# A nanobody against a MaoC dehydratase-like protein

The target is a MaoC dehydratase-like protein from Micromonosporaceae, possibly one domain of a longer chain. Its site combines a loop with a neighbouring face of beta strands.

Target sequence: MADGDLLRVGDTLHLGKADWVFGDRSMTVRVSDIRYGLDDAESPVVGILATITSAGRDGRMAAIGVYKSALTRSGVVQRRQPLNGVDHPHS

Starting nanobody: EVQLVESGGGLVQAGGSLGLSCSASGLDISINEMGWYRQAPGKQREFVARIDKDGDTSYADTVKGRFTISRDNAKNTVYLQMNSLKPEDTAVYYCSSLSISFSLYWGQGTLVTVSS

Predicted complex (target, then binder):
């Protein structure tokens, strides 16, 4: 499995209530660090540090347990697309 | 070995109250996030309540004002007090822990049935 395809630092996650452990609301976060679980096939959860971007504030950091099943659901992971290299000066 | 054991489930009439307990062994609740989920027949498991190591709590909108999560660190036990119960609260209730290393633990569940 290509773990970097599932989640990367810098990804934005659009989490519904059911997508994170003890989730009480939807939220949008930007992944700052991946701490635990991504490489562990037996862990159903990835532990991340993330900036909460949906609050409209200066972006509080939070430690979040995200269910791995959420990371494959359409619309959850928003990743910046690499430029194709056609006529772009840089990525 | 981590075990979470729920107790206190049963049959109760609408408008009544019921207290659930979750006894933990193999982990220290005082340093871990603890909470309750529930699963009604034919439905997905849903979040009910959580309490963190600092005692901060949050609740699902459907239970706010009616349910209270608490803990007793000396007994290594988490509680869910359920008041003003409705038939819609009928479910198997699960105690859960997310450890500081992000290991996720579940109890076996206790059935709560609320009759109209």
């Amino acid at each position: 499995m290509a773990d970097g395809d599932l989640l990367r630092v810098g990804d934005t996650l659009h989490l519904g209530k059911a997508d994170w452990v003890f989730g009480d609301r939807s939220m949008t976060v930007r992944v700052s660090d991946i701490r635990y679980g991504l490489d562990d096939a037996e862990s159903p959860v990835v532990g991340i540090l993330a900036t909460i971007t949906s609050a409209g504030r200066d972006g509080r950091m939070a430690a979040i347990g995200v269910y791995k099943s959420a990371l494959t659901r359409s619309g959850v992971v928003q990743r910046r697309q690499p430029l194709n290299g056609v006529d772009h000066p840089h990525s | 070995e981590v075990q979470l054991v729920e107790s206190g489930g049963g049959l109760v009439q609408a408008g009544g109250s019921l207290g659930l307990s979750c006894s933990a062994s193999g982990l220290d609740i005082s340093i871990n996030e603890m909470g309750w989920y529930r699963q009604a027949p034919g439905k997905q498991r849903e979040f009910v309540a959580r309490i963190d190591k600092d005692g901060d709590t949050s609740y699902a909108d459907t239970v706010k004002g009616r349910f209270t999560i608490s803990r007793d660190n000396a007994k290594n036990t988490v509680y869910l007090q359920m008041n003003s119960l409705k038939p819609e609260d009928t479910a198997v209730y699960y105690c859960s822990s997310l450890s500081i290393s992000f290991s996720l633990y579940w109890g076996q569940g206790t059935l709560v049935t609320v009759s109209s």

Everything said here about structure and binding comes from computed predictions, not measurements. Numbering is sequential along each chain rather than by an antibody scheme, and all edits are in the binder.

In the starting model, binder residues E33, Y37, F47, R50 and S96 surround F22 of the target loop, with G35 just in reach. Binder S58 hydrogen-bonds to target D24. From CDR3, the binder's third variable loop, L98 meets target V21, F102 lies across Y36, G47, I64 and G65, and L104 rests against P44, V45 and Y67. The starting design is the first running best.

## Around the target loop and strands

The first mutant, E33Y, G35Q, S97I and F102I, is a much poorer predicted binder than the start. It has no reliable pose. Three edits add bulk near target F22 while the fourth removes the ring from the strands, so either region could be responsible.

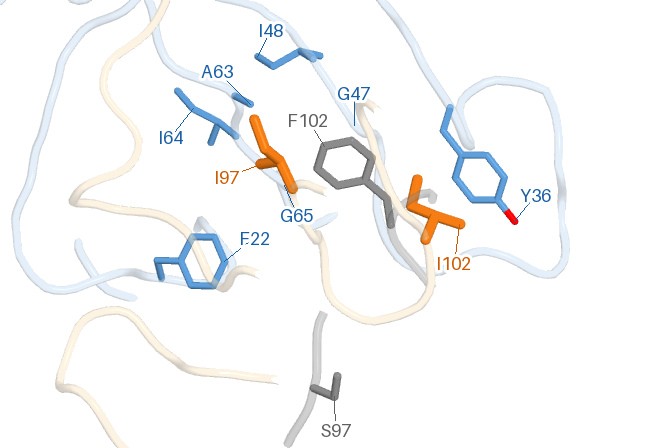
F102I and S97I near target F22, Y36, G47 and I64, with old side chains gray, new ones orange and target residues blue. In every panel, a dashed line is a polar contact in that particular model; some don't hold up in repeat predictions, and the text doesn't count them.

S58T with L104F also gives a much poorer predicted binder, with no dependable placement. Threonine keeps the hydroxyl that bonds to target D24 but adds a methyl, and phenylalanine may be too large beside V45 and Y67.

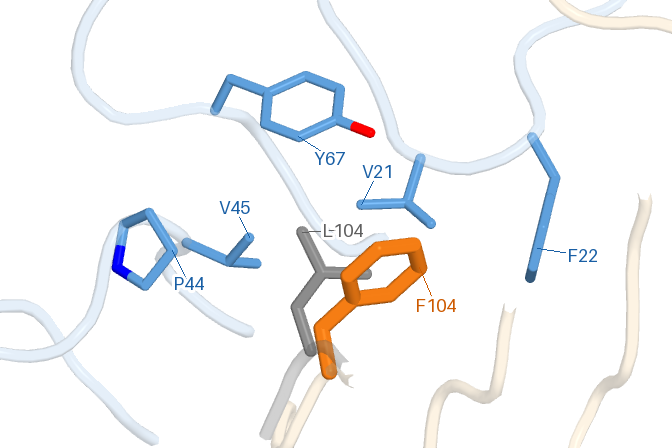
L104F overlaid on the earlier pose, by target P44, V45 and Y67.

E33I, D52E and S101R make a better predicted binder, which becomes the running best. I33 offers target F22 a nonpolar neighbour in place of an acid, and R101 lies against target Y36, which serine only grazes. E52 makes no lasting contact. The unedited binder R50 gains contact with W20, a hydrogen bond to the F22 backbone and a salt bridge to D24. The credit cannot be divided among the edits.

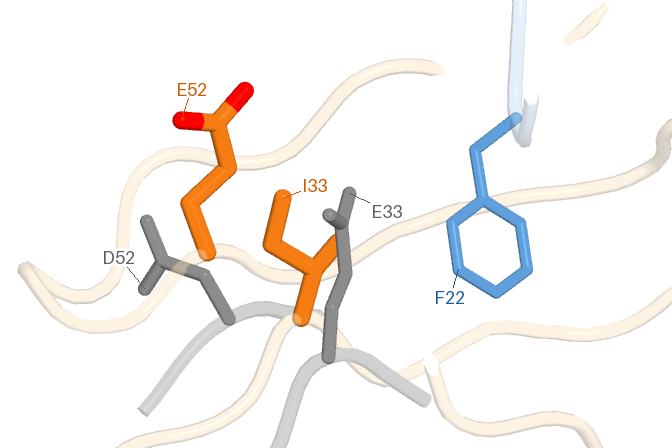
E33I and D52E, with target F22.

## The rim of the interface

With D28T, I31T, K53R and S99D, the mutant is a better predicted binder, and all four edits are carried forward. None of these positions steadily touches the target before or after, so contacts do not explain the gain.

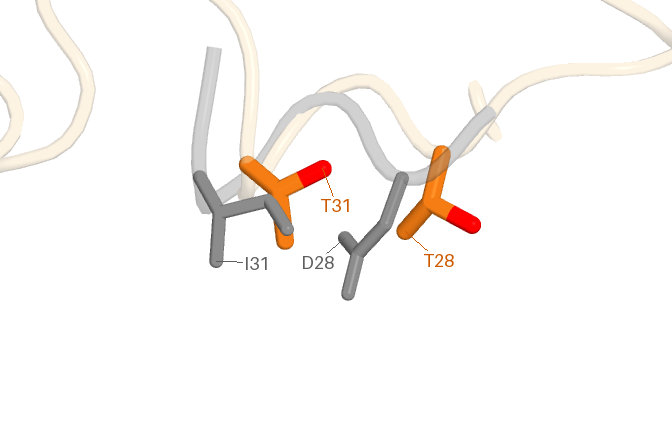
D28T and I31T, with no target residue near enough to draw.

## The F22 pocket and CDR3

G35F and I100L yield a much poorer predicted binder. No trustworthy pose emerges. Binder I100 only brushes target Y36, while G35 borders F22, where a new ring could fill space the target needs.

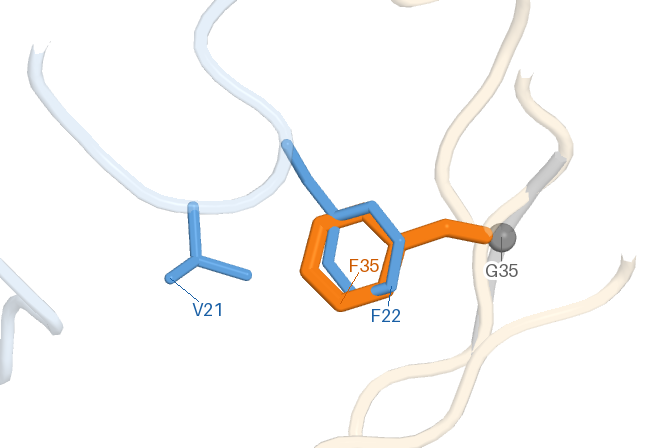
G35F overlaid on the earlier pose, beside target V21 and F22.

The mutant carrying G35S and F102W is likewise a much poorer predicted binder. Its placement is uncertain. Even serine may crowd target F22, or tryptophan may overfill the patch around G47 and G65 that phenylalanine covers.

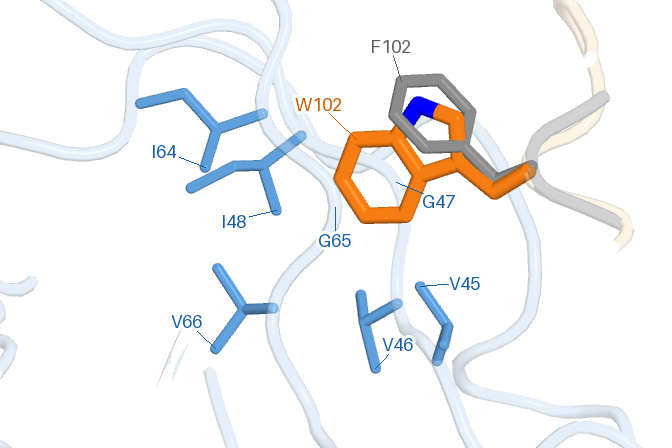
F102W overlaid on the earlier pose, near target V45, G47, I64 and G65.

G35D, R50K and R101L produce a much poorer predicted binder, without a settled pose. Aspartate puts a charge beside the ring of target F22. Lysine keeps the charge of R50 but lacks its branched hydrogen-bonding head, and leucine replaces the arginine lying on target Y36.

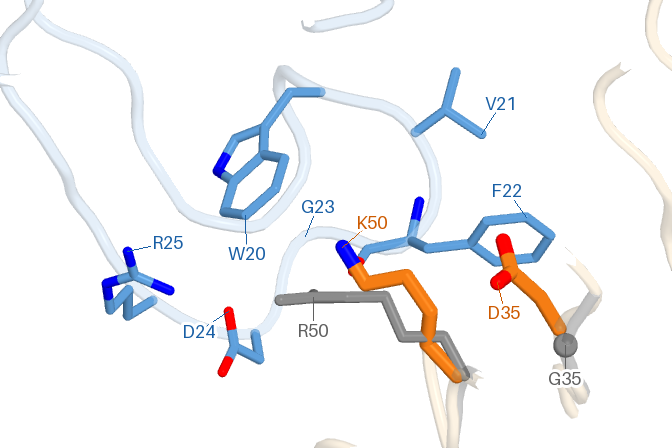
R50K and G35D overlaid on the earlier pose, along target W20 to R25.

R50N plus R101Y is a much poorer predicted binder too. The complex cannot be modelled with confidence. Asparagine is short and neutral, so it cannot keep the salt bridge to target D24. That loss is a plausible cause, though the change beside Y36 may contribute.

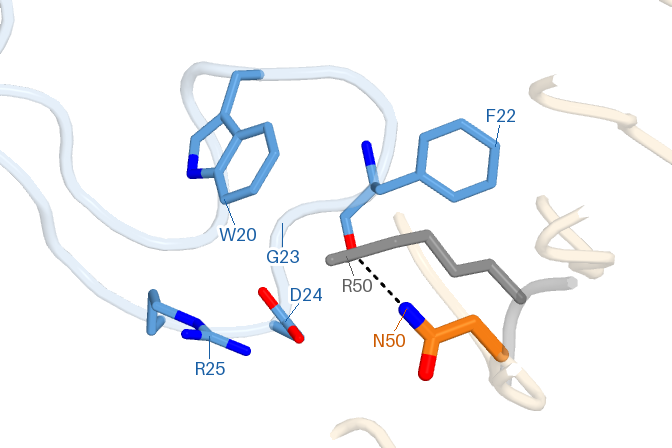
R50N, with target W20, F22 and D24.

Combining I33L, S96T, F102W and L104F gives a much poorer predicted binder. It has no credible pose. Each edit preserves general chemistry but alters shape or size, beside target F22, the strands or Y67, which suggests that fit matters.

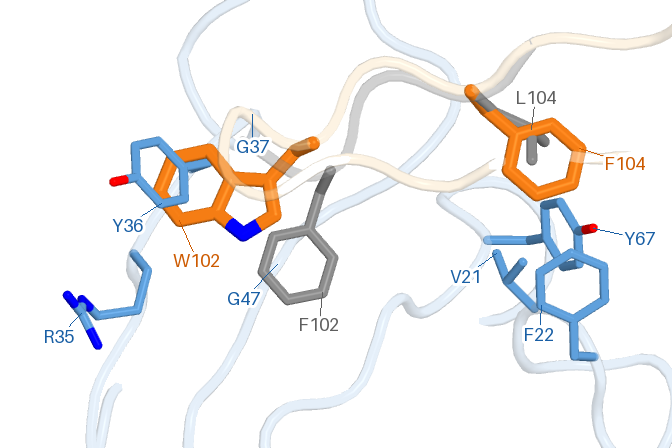
F102W and L104F overlaid on the earlier pose, near target Y36, G47 and Y67.

## CDR2 beside D24, and the CDR3 side chains

S58A with S103R is a better predicted binder and takes over as the running best. By now S58 has only a glancing contact with target D24, so there is no hydrogen bond to lose, and alanine sits more closely against it. R103 makes no steady contact, although its charge might suit this acidic target.

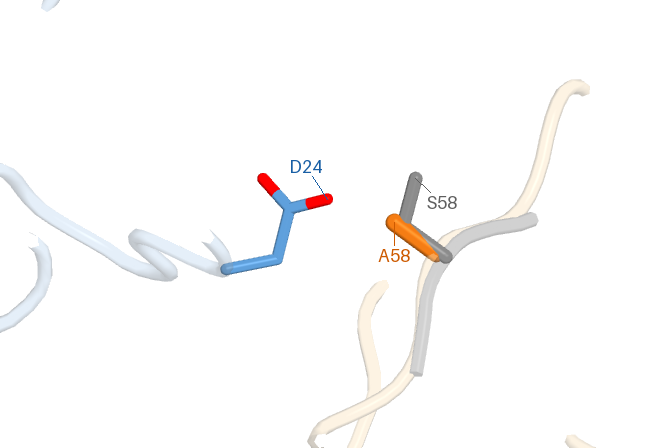
S58A, beside target D24.

I33Y, Y59L, S96G and F102S make a much poorer predicted binder. Y33 still meets target F22, but G96 scarcely reaches it, and L59 loses a faint contact with D24. S102 only skims Y36 and G47, and binder R101 leaves Y36. Losing the ring's broad coverage probably matters.

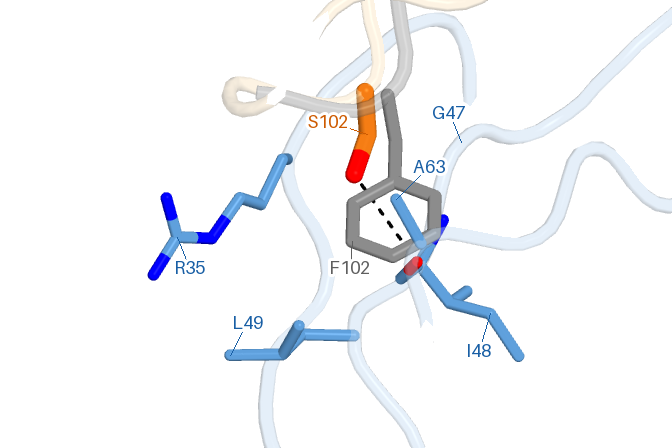
F102S, with the old binder overlaid on the new pose, near target G47, I48 and A63.

The mutant with I33A, A58D, R101S and L104V is a much poorer predicted binder. No convincing pose is found. Side chains shrink beside target F22, Y36 and V45, and the new aspartate could repel D24.

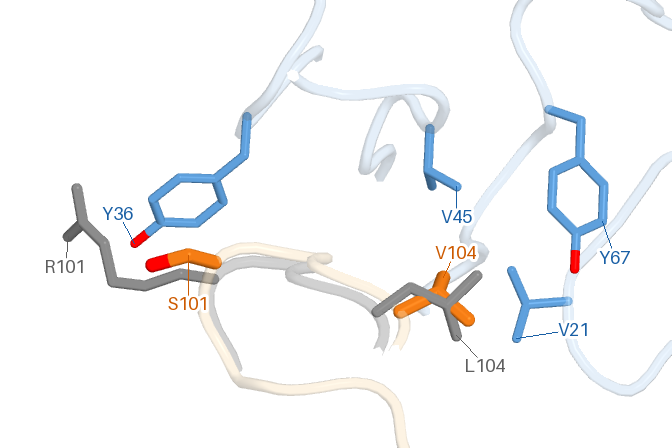
L104V and R101S, with target V21, Y36, V45 and Y67.

G35N, Y59R, L98M and L104F again give a much poorer predicted binder. With the pose unresolved, crowding near target F22 or Y67 is only a guess, as is a looser fit of methionine against V21.

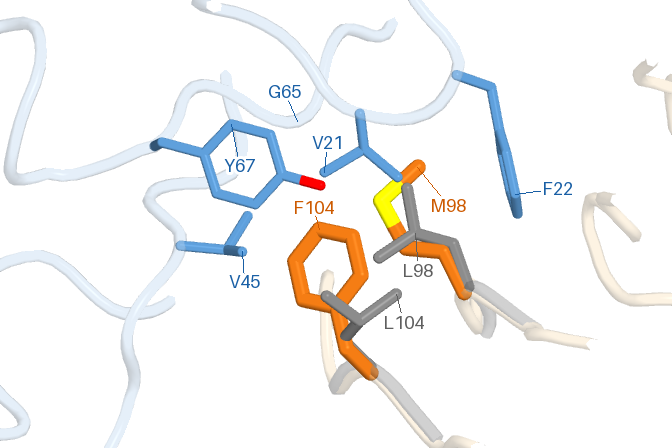
L104F and L98M overlaid on the earlier pose, near target V21, V45 and Y67.

## CDR3 across the strands

L98F, R101S and L104V result in a much poorer predicted binder. F98 trades target V21 for A63, I64 and G65, while binder F102 leaves I64 and G65 and picks up R35 and I48, as though displaced by the new ring. V104 contacts V21 and V45, and R103 reaches Y36 as S101 recedes. New contacts need not mean a better fit.

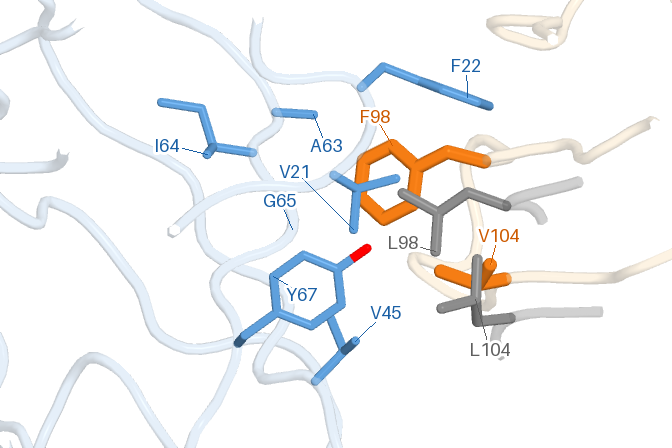
L98F and L104V, with target V21, V45, A63, I64 and G65.

A58Y, I100W and F102L form a much poorer predicted binder. Y58 still touches target D24, and W100 merely grazes R35. L102 meets G47, I48 and A63 but misses Y36, I64 and G65. Binder R103 replaces R101 on Y36 and L104 closes on V21, apparently without compensating.

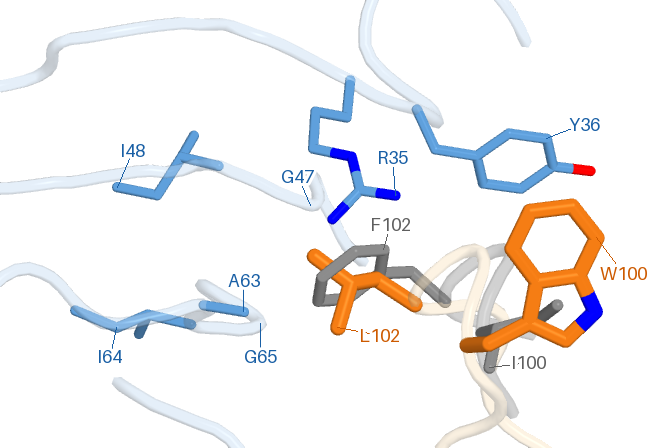
F102L and I100W, with target R35, Y36, G47, I48 and A63.

A58V with F102M is a poorer predicted binder, by a smaller margin. V58 keeps contact with target D24, and binder L104 moves closer to V21. Methionine retains G47, A63 and I64 but loses Y36 and G65. Glycines leave a strand's surface exposed, and a flat ring probably covers it better than a flexible chain.

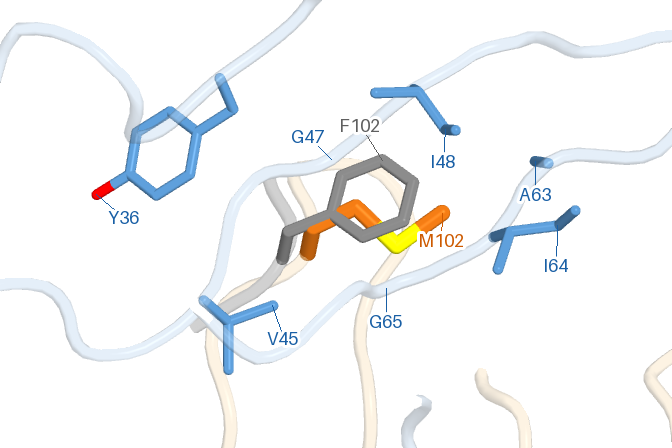
F102M, with target Y36, G47, A63, I64 and G65.

G35I, L98D and F102Q give a much poorer predicted binder. It lacks a reliable pose. The edits add bulk by target F22 and put polar groups against V21 and the strands, where burying them is likely costly.

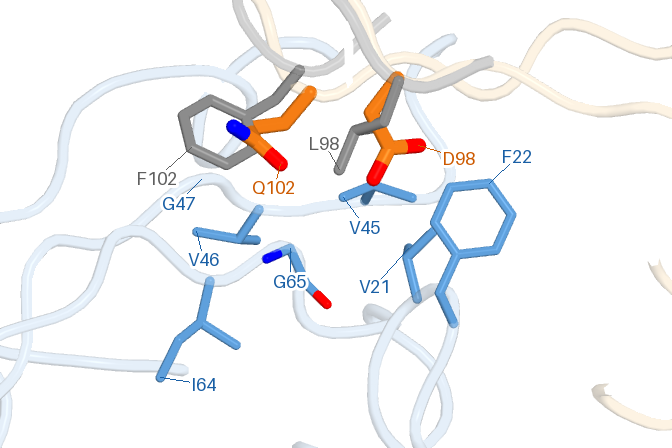
F102Q and L98D overlaid on the earlier pose, near target V21, G47, I64 and G65.

The mutant with N32S, D56S and R101S is a poorer predicted binder. Positions 32 and 56 make no steady contact in either form, which points tentatively to R101S. Serine hardly reaches target Y36, and although binder R103 steps in there, F102 gains R35 and loses G65.

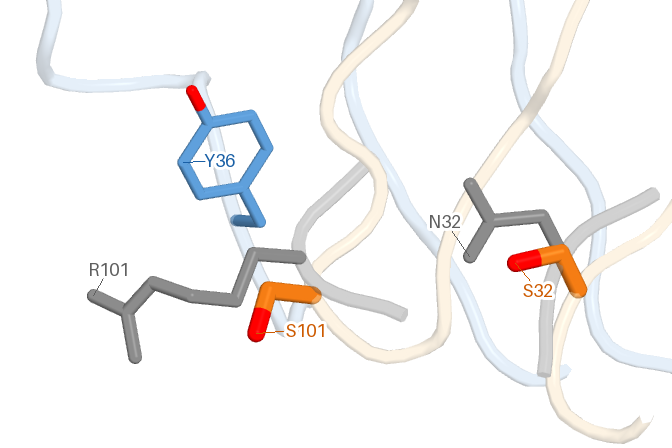
R101S and N32S, with target Y36.

## What the target wants

The best design overall is the S58A and S103R mutant, which also carries D28T, I31T, E33I, D52E, K53R, S99D and S101R. It is a much better predicted binder than the start, and its interface is modelled confidently.

Final nanobody: EVQLVESGGGLVQAGGSLGLSCSASGLTISTNIMGWYRQAPGKQREFVARIERDGDTAYADTVKGRFTISRDNAKNTVYLQMNSLKPEDTAVYYCSSLDIRFRLYWGQGTLVTVSS

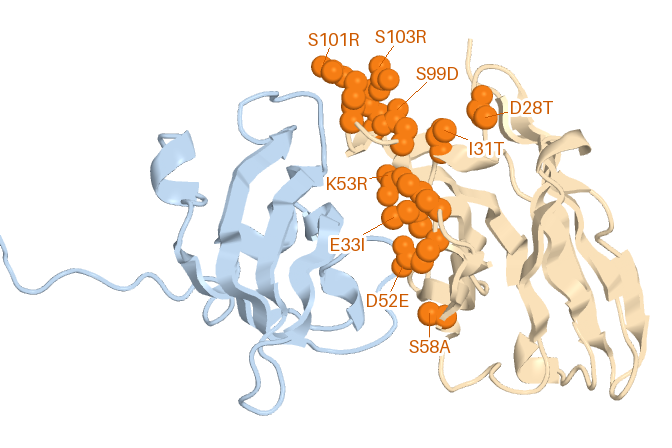
The final complex, with the target pale blue, the binder pale orange and side chains that differ from the start as orange spheres.

The predictions favor enclosing target F22 with binder I33, Y37, F47, R50 and a small S96, with glycine at 35 leaving room. The unedited Y37 also hydrogen-bonds to the F22 backbone and Y67. Arginine at 50 serves W20, F22 and D24 together, despite the like charge of target R25 nearby. Alanine at 58 suits D24, and leucine at 98 suits V21. On the strands, the predictions favor a long arginine at 101 against Y36 and phenylalanine at 102 across Y36, G47, A63, I64 and G65.

They disfavor any side chain tried at 35, replacements for R50, L98, R101 or F102, larger residues at 58, and phenylalanine or valine in place of L104. Every edit came with others, so these are patterns across mutants rather than isolated effects.